The target is the ParE toxin of the bacterial type II toxin-antitoxin system parDE.

Target sequence: MGSENRIFTVVISEEAAQMLVSHARFLAQVSEAAAARLIEDFQSMAKSLEQFPERNPSLIDPLITPGKYRKLLLERYLLIYQIKGSVVCMDAIVNTRQNYGWLL

Starting antibody Fv: VH: EVQLVQSGAEVKKPGESLKISCKGSGYDFEFLETGWVRQMPGKGLEWMGDIIAAASQITYSEKFKVQVTISADKSISTAYLQWSSLKASDTAMYYCAREDFFGLREDFTGIDYWGQGTLVTVSS VL: DIVMTQTPLSLSVTPGQPASISCRSSQSLPDFFGNTYLHWYLQKPGQSPQLLIYKLSNRASGVPDRFSGSGSGTDFTLKISRVEAEDVGVYYCSQDLFFPVTFGQGTKVEIK

In silico complex, binder last:
Amino acid sequence: MGSENRIFTVVISEEAAQMLVSHARFLAQVSEAAAARLIEDFQSMAKSLEQFPERNPSLIDPLITPGKYRKLLLERYLLIYQIKGSVVCMDAIVNTRQNYGWLL
Amino acid sequence: EVQLVQSGAEVKKPGESLKISCKGSGYDFEFLETGWVRQMPGKGLEWMGDIIAAASQITYSEKFKVQVTISADKSISTAYLQWSSLKASDTAMYYCAREDFFGLREDFTGIDYWGQGTLVTVSS
Amino acid sequence: DIVMTQTPLSLSVTPGQPASISCRSSQSLPDFFGNTYLHWYLQKPGQSPQLLIYKLSNRASGVPDRFSGSGSGTDFTLKISRVEAEDVGVYYCSQDLFFPVTFGQGTKVEIK
Repeated sequence: MGSENRIFTVVISEEAAQMLVSHARFLAQVSEAAAARLIEDFQSMAKSLEQFPERNPSLIDPLITPGKYRKLLLERYLLIYQIKGSVVCMDAIVNTRQNYGWLL
Repeated sequence: EVQLVQSGAEVKKPGESLKISCKGSGYDFEFLETGWVRQMPGKGLEWMGDIIAAASQITYSEKFKVQVTISADKSISTAYLQWSSLKASDTAMYYCAREDFFGLREDFTGIDYWGQGTLVTVSS
Repeated sequence: DIVMTQTPLSLSVTPGQPASISCRSSQSLPDFFGNTYLHWYLQKPGQSPQLLIYKLSNRASGVPDRFSGSGSGTDFTLKISRVEAEDVGVYYCSQDLFFPVTFGQGTKVEIK
């Protein structure tokens, strides 16, 4: 048992939740299985952030304060989050094809 | 059977407009992206951008963003690549390709089927 | 944009001998689950490109088992265990994890 195995509370912003729903609705038009996979994979990814959320790379963008955001890739979706104390705030879920710098 | 059939070769002069087409069949055209790839004579492959007709969502490579227009007509399962004013440097082979970047297919994502190509020649 | 660098750019092979093509990406390509969005295409003379290997090591339908892909991180390899005459053409690696999709410069494979 590691003495630094800190547990973080993971929360999703209203905006990120709406983005996830939009992605899932688009997929469900053609494949309910693809939509379900996205939701399940997102849940696994979110669960992983309860521990060691600092291990994932920072989001680097000229328009963004260095170190403010971190990123985690899930297939071609990018989860963008912040660490605020013992809370992980999931701020956006975007497709990697998007120019997301202006959204943040 | 999946097929992408492109419009025929074009010989044009600088300054002329052009719209080439790519018709997809054998799959649900509007829910998979159709991409465009340029191959200049003797050169490699350059991704130009794509469209997913169901969402009317177009993505351009920055290099091509102001040079071409990508569009689609989902009622006839056809994607288009268009120039308002051709340059000699637009002389190239242009391929369309089927893409799945949303992960709709369980066993594959990426670019899997290519059209036969449309040769565009722009000369004085 | 992610730069994909292939070596060699040209390769002459005696029929029946192995061939190996390297591809290096400017950024790591695995996702959260370890899926590696690195693909290989073959463009035979006078033809459109065709999918050969997808997601690092999966052969596309109809591709002979003499073709194999491998690698990790930023370093990837396509191997042909025994080159045949029908294998001539230009091989491209590609990544599509990040947009825009980018291709390597191509490796021309010829029979000597």

All structures and binding effects here are computed, and none has been tested by experiment.

We begin with L:phenylalanine 33 to lysine (H: and L: mark the antibody's heavy and light chains, each numbered sequentially; target residues have no prefix). The phenylalanine rests against Asp41 and Leu74. The substitution is predicted to improve binding, so this variant becomes the parent, the best design so far. Lysine keeps both contacts and adds a salt bridge to Asp41, which probably suits a positive neighbor better than an aromatic one.

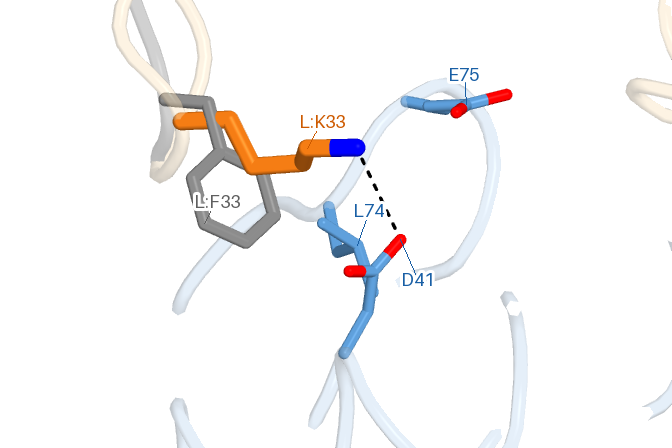
L:phenylalanine 33 to lysine beside Asp41, Leu74 and Glu75, with the old side chain gray, the new one orange and target residues blue. In every panel, a dashed line is a polar contact in that particular model; a bond that most other predictions lack is treated as absent in the text.

Step two changes L:tyrosine 37 to tryptophan, at a position touching Glu75 and Arg76. The result is a far poorer predicted binder, and the parent stays. The larger ring may not fit, but there is no reliable modeled pose to check.

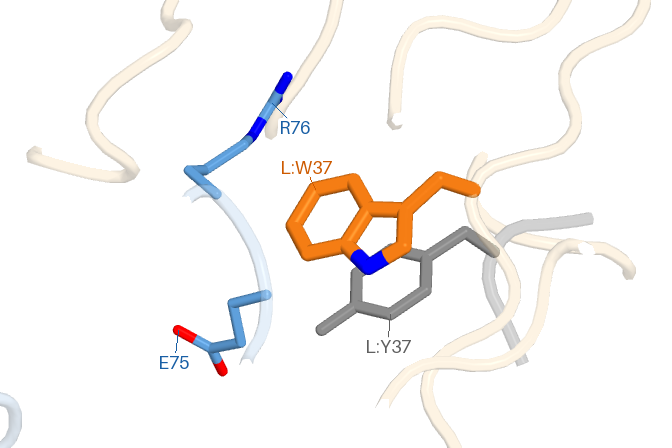
L:tyrosine 37 to tryptophan, with Glu75 and Arg76.

Step three pairs H:phenylalanine 102 to leucine with L:proline 30 to valine. The phenylalanine lies against Phe26, while the proline has no consistent target contact. Predicted binding improves, and both substitutions are carried forward. Leucine still meets Phe26 and valine gains no stable partner, so the contacts leave the gain unexplained.

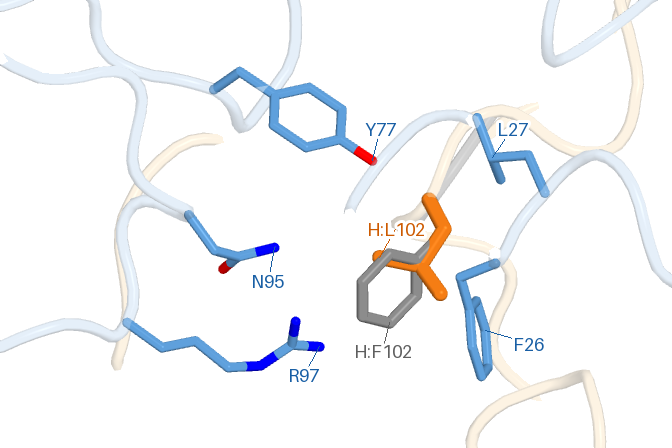
H:phenylalanine 102 to leucine, near Phe26 and Leu27.

Next comes L:leucine 97 to phenylalanine, replacing a side chain that touches Leu73 and Glu75. This is predicted to impair binding severely and is dropped. The ring keeps only Leu73, and H:Thr109 and L:Phe99 stop packing against Arg76, although H:Phe101 gains a backbone hydrogen bond there. The extra bulk may disturb the fit around that arginine.

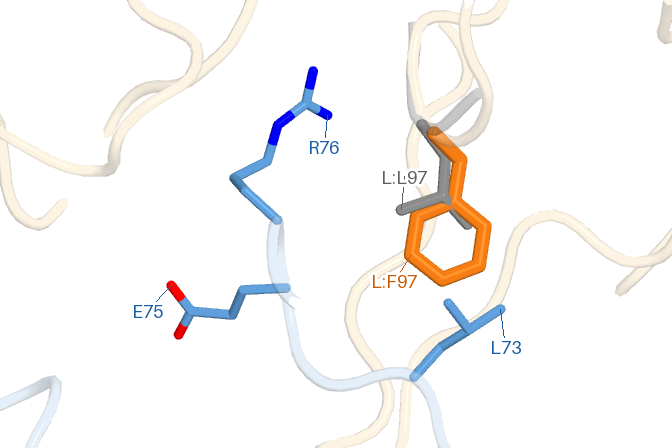
L:leucine 97 to phenylalanine, with Leu73, Glu75 and Arg76.

Step five returns H:leucine 102 to phenylalanine, at the contact with Phe26. Predicted binding is about the same, so the parent keeps leucine. Either side chain reaches Phe26, and the tie suggests that step three owed more to L:Val30, perhaps through the shape of its loop.

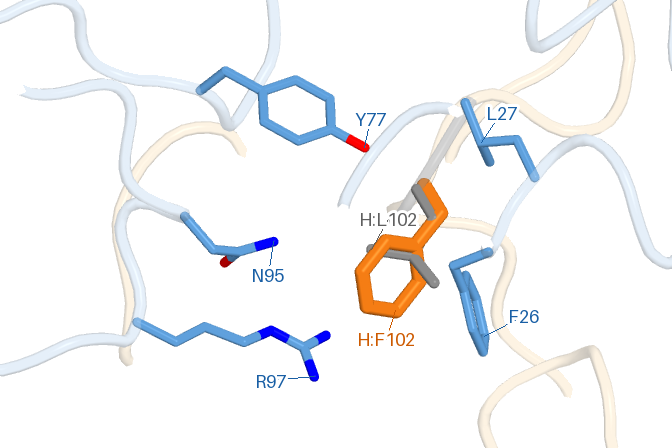
H:leucine 102 to phenylalanine, near Phe26 and Leu27.

Step six takes H:phenylalanine 31 to arginine, replacing a ring that spans Phe26, Gln29 and Val30. This is a better predicted binder and becomes the parent. Arginine lies against Val30 and hydrogen-bonds to its backbone, a plausible source of the gain. Elsewhere, H:Ile52 and H:Gln57 come onto the same helix, while H:Ala54 leaves it and H:Glu106 loses its salt bridge to Arg37.

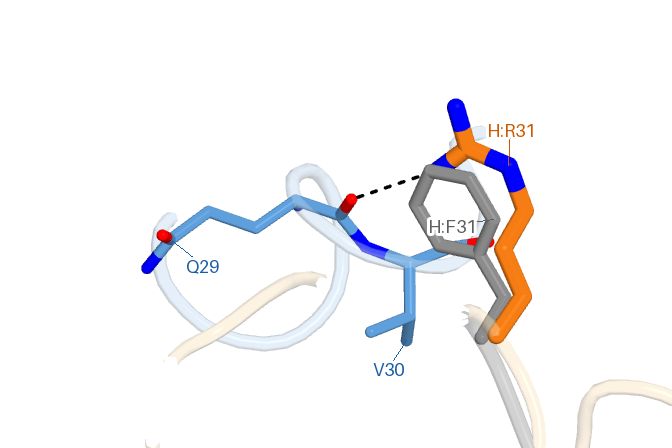
H:phenylalanine 31 to arginine beside Gln29 and Val30, with the old binder laid onto the new pose.

Now we combine H:glutamine 57 to glutamate with L:phenylalanine 32 to serine. The glutamine touches Phe26; the phenylalanine covers Ser44, Met45, Ser48, Leu72 and Leu74, and shares a backbone hydrogen bond with Leu73. Predicted binding hardly moves, and neither is kept. Glutamate still touches Phe26. Serine retains Met45, Leu72 and the backbone bond, and its added hydrogen bond to the Leu73 backbone may offset the lost packing.

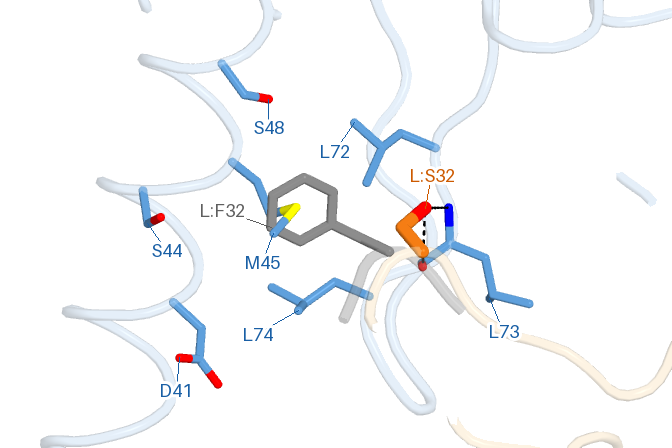
L:phenylalanine 32 to serine, with Met45, Leu72, Leu73 and their neighbors.

Step eight changes H:phenylalanine 101 to glutamate. The phenylalanine leans on Arg76 and hydrogen-bonds to it through its own backbone. Predicted binding falls sharply, so the parent stands. Glutamate keeps those contacts and forms salt bridges with Arg76 and Arg97, but H:Thr59 loses Arg97 and L:Tyr37 loses Arg76. Both arginines already have acidic partners, so another charge may not repay the cost of shedding its water.

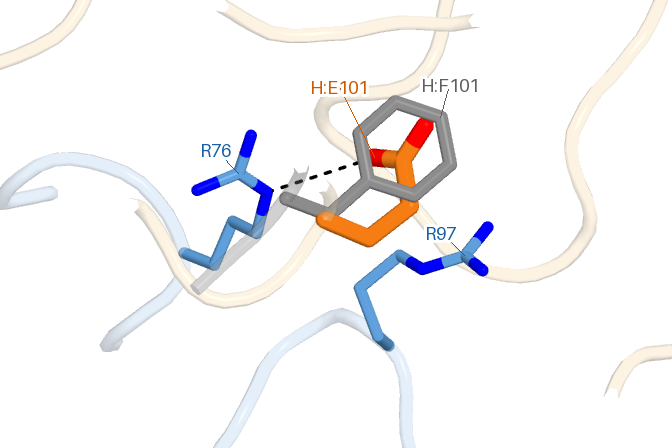
H:phenylalanine 101 to glutamate, with Arg76 and Arg97.

Step nine brings H:leucine 102 to valine and L:leucine 97 to valine. The first leucine touches Phe26 and Leu27; the second touches Leu73 and bonds through its backbone to Thr96. The pair is predicted to impair binding and is set aside. L:Val97 preserves its contacts, whereas H:Val102 shifts to Val30 and H:Thr59 lets go of Arg97. Shorter side chains may fit less snugly, though we cannot separate their effects.

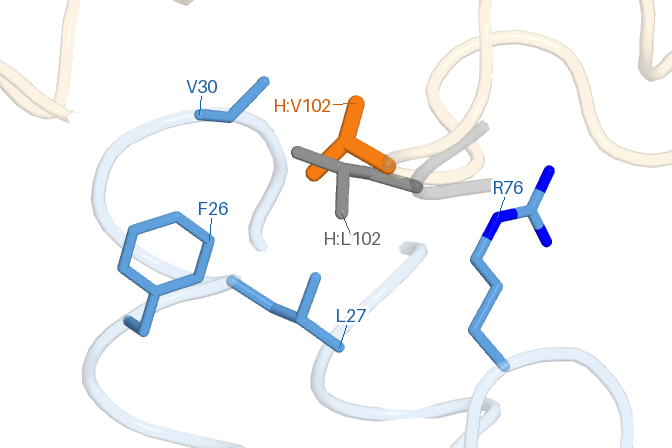
H:leucine 102 to valine, near Phe26, Leu27 and Val30.

Step ten joins H:phenylalanine 101 to methionine, at the Arg76 contact, with H:leucine 102 to threonine, at Phe26 and Leu27. The variant is a comparable predicted binder, and the parent remains. Methionine holds Arg76 as the ring did, while threonine keeps only Leu27. An aromatic ring therefore seems dispensable at H:101, at least in this pairing.

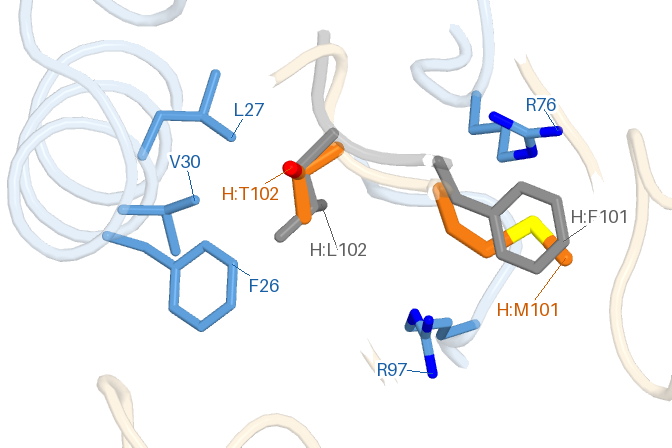
H:leucine 102 to threonine and H:phenylalanine 101 to methionine, with Phe26, Leu27 and Arg76.

Then come H:arginine 31 to isoleucine and L:leucine 97 to tyrosine. The arginine engages Val30, and the leucine Leu73 and Thr96. Together the substitutions give a much poorer predicted binder, which is discarded. Isoleucine touches Val30 without the hydrogen bond. Tyrosine meets Leu73 and Glu75, but the Thr96 bond disappears and L:Asp31 sits close to the like charge of Glu75. Either substitution could contribute.

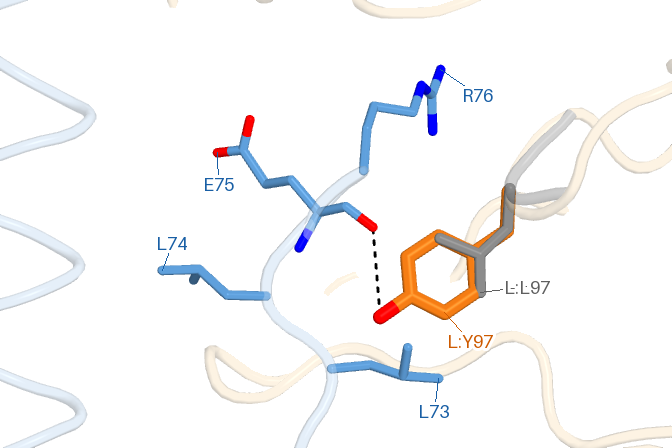
L:leucine 97 to tyrosine, with Leu73, Glu75 and Arg76.

Step twelve changes H:phenylalanine 101 to proline, where the ring rests on Arg76. It is predicted to impair binding greatly and goes no further. The backbone bond survives, but packing moves to Arg97, and H:Thr59 loses its hold there. New salt bridges elsewhere apparently cannot make up for losing a long nonpolar side chain against Arg76.

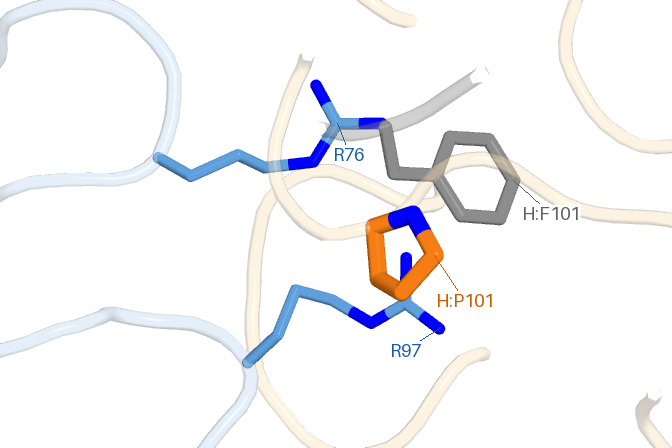
H:phenylalanine 101 to proline, with Arg76 and Arg97.

Step thirteen combines H:isoleucine 52 to valine with L:phenylalanine 99 to arginine. The isoleucine touches Val30, and the ring lies against Arg76 and Arg97. Predicted binding is far poorer, so neither is retained. Valine only grazes Phe26 and Val30, while the new arginine puts positive charge beside Arg97. Repulsion is a likely factor, though this pair does not isolate it.

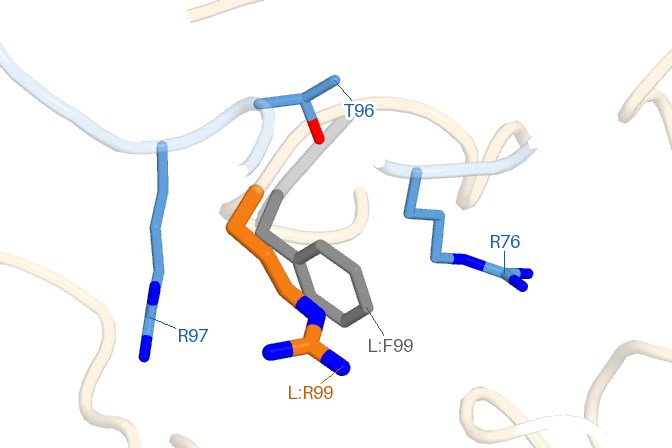
L:phenylalanine 99 to arginine, with Arg76, Thr96 and Arg97.

With L:glutamine 27 to tyrosine, we replace a residue that just brushes Leu104. Predicted binding is essentially unchanged, as is the parent. Tyrosine settles against Leu104 and hydrogen-bonds to Lys71, which suggests that extra contacts here add little.

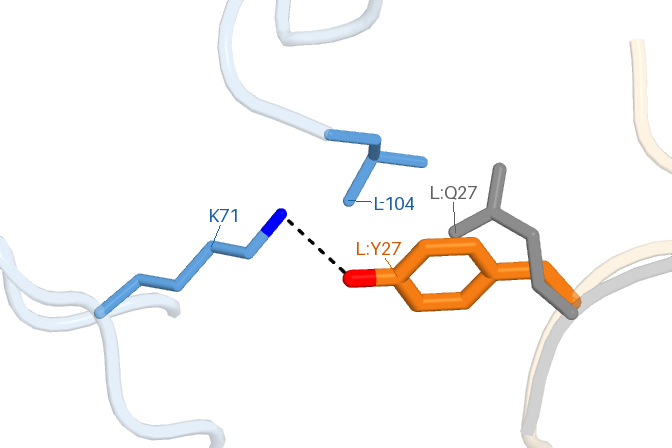
L:glutamine 27 to tyrosine, with Lys71 and Leu104.

Step fifteen takes L:phenylalanine 99 to asparagine, at the contact with Arg76 and Arg97. This much poorer predicted binder is not kept. Asparagine touches Arg97 and bonds to its backbone, but no longer reaches Arg76, and Arg97 loses its links to H:Glu33 and H:Thr59. The ring probably helps position both arginines.

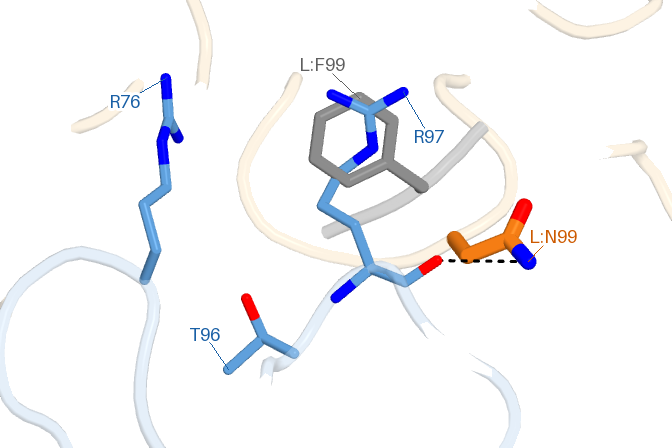
L:phenylalanine 99 to asparagine, with Arg76, Thr96 and Arg97.

Step sixteen changes L:leucine 97 to glycine, at the position engaging Leu73 and Thr96. Predicted binding suffers heavily, and leucine stays. Glycine only skims Leu73, Arg76 and Thr96, and L:Phe99 comes off Arg76. Since variants with larger and smaller residues all fall behind, this site appears to need leucine's size and shape.

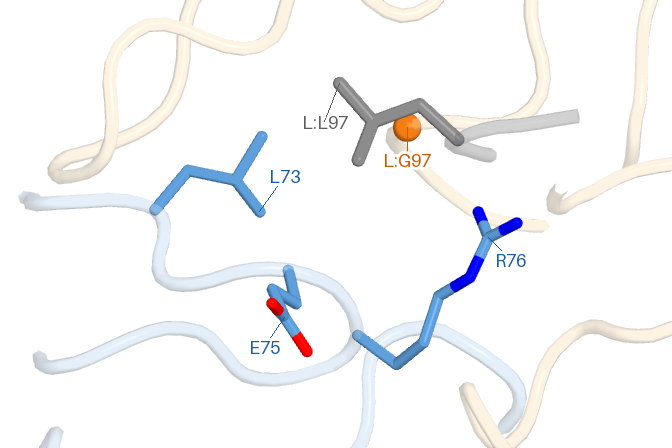
L:leucine 97 to glycine, with Leu73, Glu75 and Arg76.

Next we pair H:alanine 55 to serine with L:valine 30 to phenylalanine. Alanine sits against Phe26, and valine scarcely reaches Leu73. There is little change in predicted binding, and the parent is retained. Each new residue repeats the old one's contact, which may explain the tolerance.

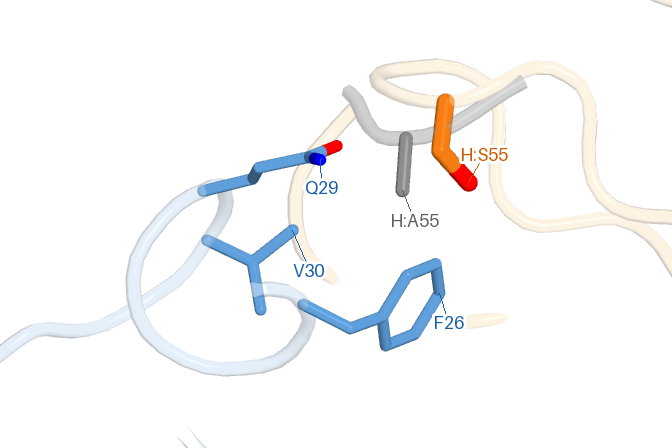
H:alanine 55 to serine, with Phe26, Gln29 and Val30.

Step eighteen changes H:threonine 109 to glutamate, replacing a hydrogen-bond partner of Arg76. The substitution is predicted to impair binding and is left out. Glutamate forms a salt bridge with Arg76 but also approaches Glu75, whose repulsion may outweigh the attraction.

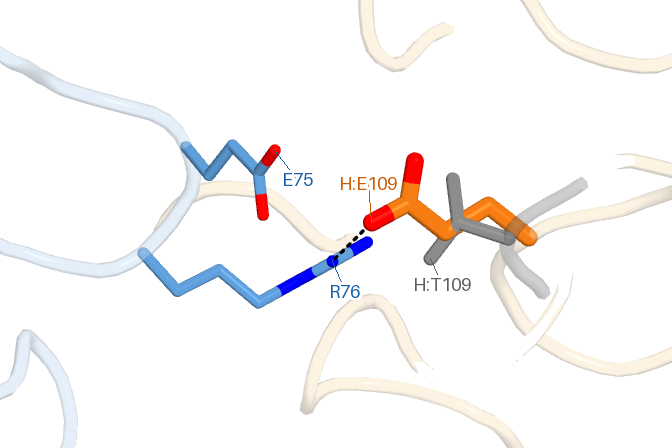
H:threonine 109 to glutamate, with Glu75 and Arg76.

The best of the series is the parent from step six, a far better predicted binder than the start. It carries H:Arg31, H:Leu102, L:Val30 and L:Lys33.

Its sequence: VH: EVQLVQSGAEVKKPGESLKISCKGSGYDFERLETGWVRQMPGKGLEWMGDIIAAASQITYSEKFKVQVTISADKSISTAYLQWSSLKASDTAMYYCAREDFLGLREDFTGIDYWGQGTLVTVSS VL: DIVMTQTPLSLSVTPGQPASISCRSSQSLVDFKGNTYLHWYLQKPGQSPQLLIYKLSNRASGVPDRFSGSGSGTDFTLKISRVEAEDVGVYYCSQDLFFPVTFGQGTKVEIK

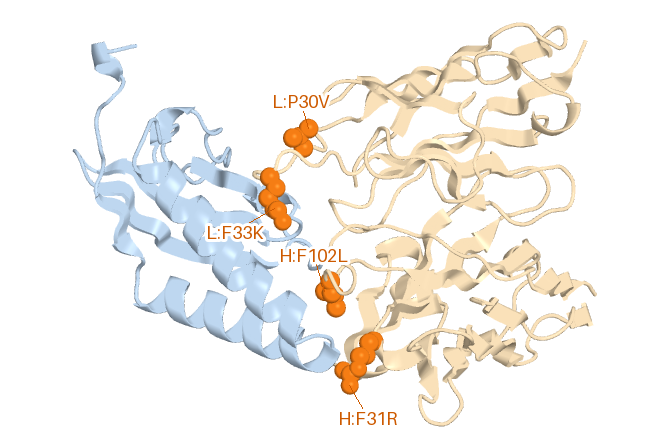
The whole final complex, with the target pale blue, the binder pale orange and side chains that differ from the start as orange spheres.

So what does ParE want from a binder? The predictions favor giving Arg76 and Arg97 both polar partners and nonpolar cover. H:Glu33, H:Asp50 and H:Thr59 hold Arg97, while L:Asp96 and H:Thr109 hold Arg76. The cover comes from L:Phe99, L:Tyr37 and a long nonpolar residue at H:101, with L:Leu97 fitted against nearby Leu73.

Farther out, they favor lysine at L:33, which bridges Asp41 and Glu75 in the final model, and arginine at H:31 for the Val30 backbone. Leucine and phenylalanine serve about equally at H:102 against Phe26, and valine seems preferable to proline at L:30.

They argue against acids at H:101 or H:109, proline at H:101, tryptophan at L:37, a polar or positive residue at L:99, and resizing L:Leu97. In these models, a new salt bridge is worth having only when the surrounding packing and charges can accommodate it.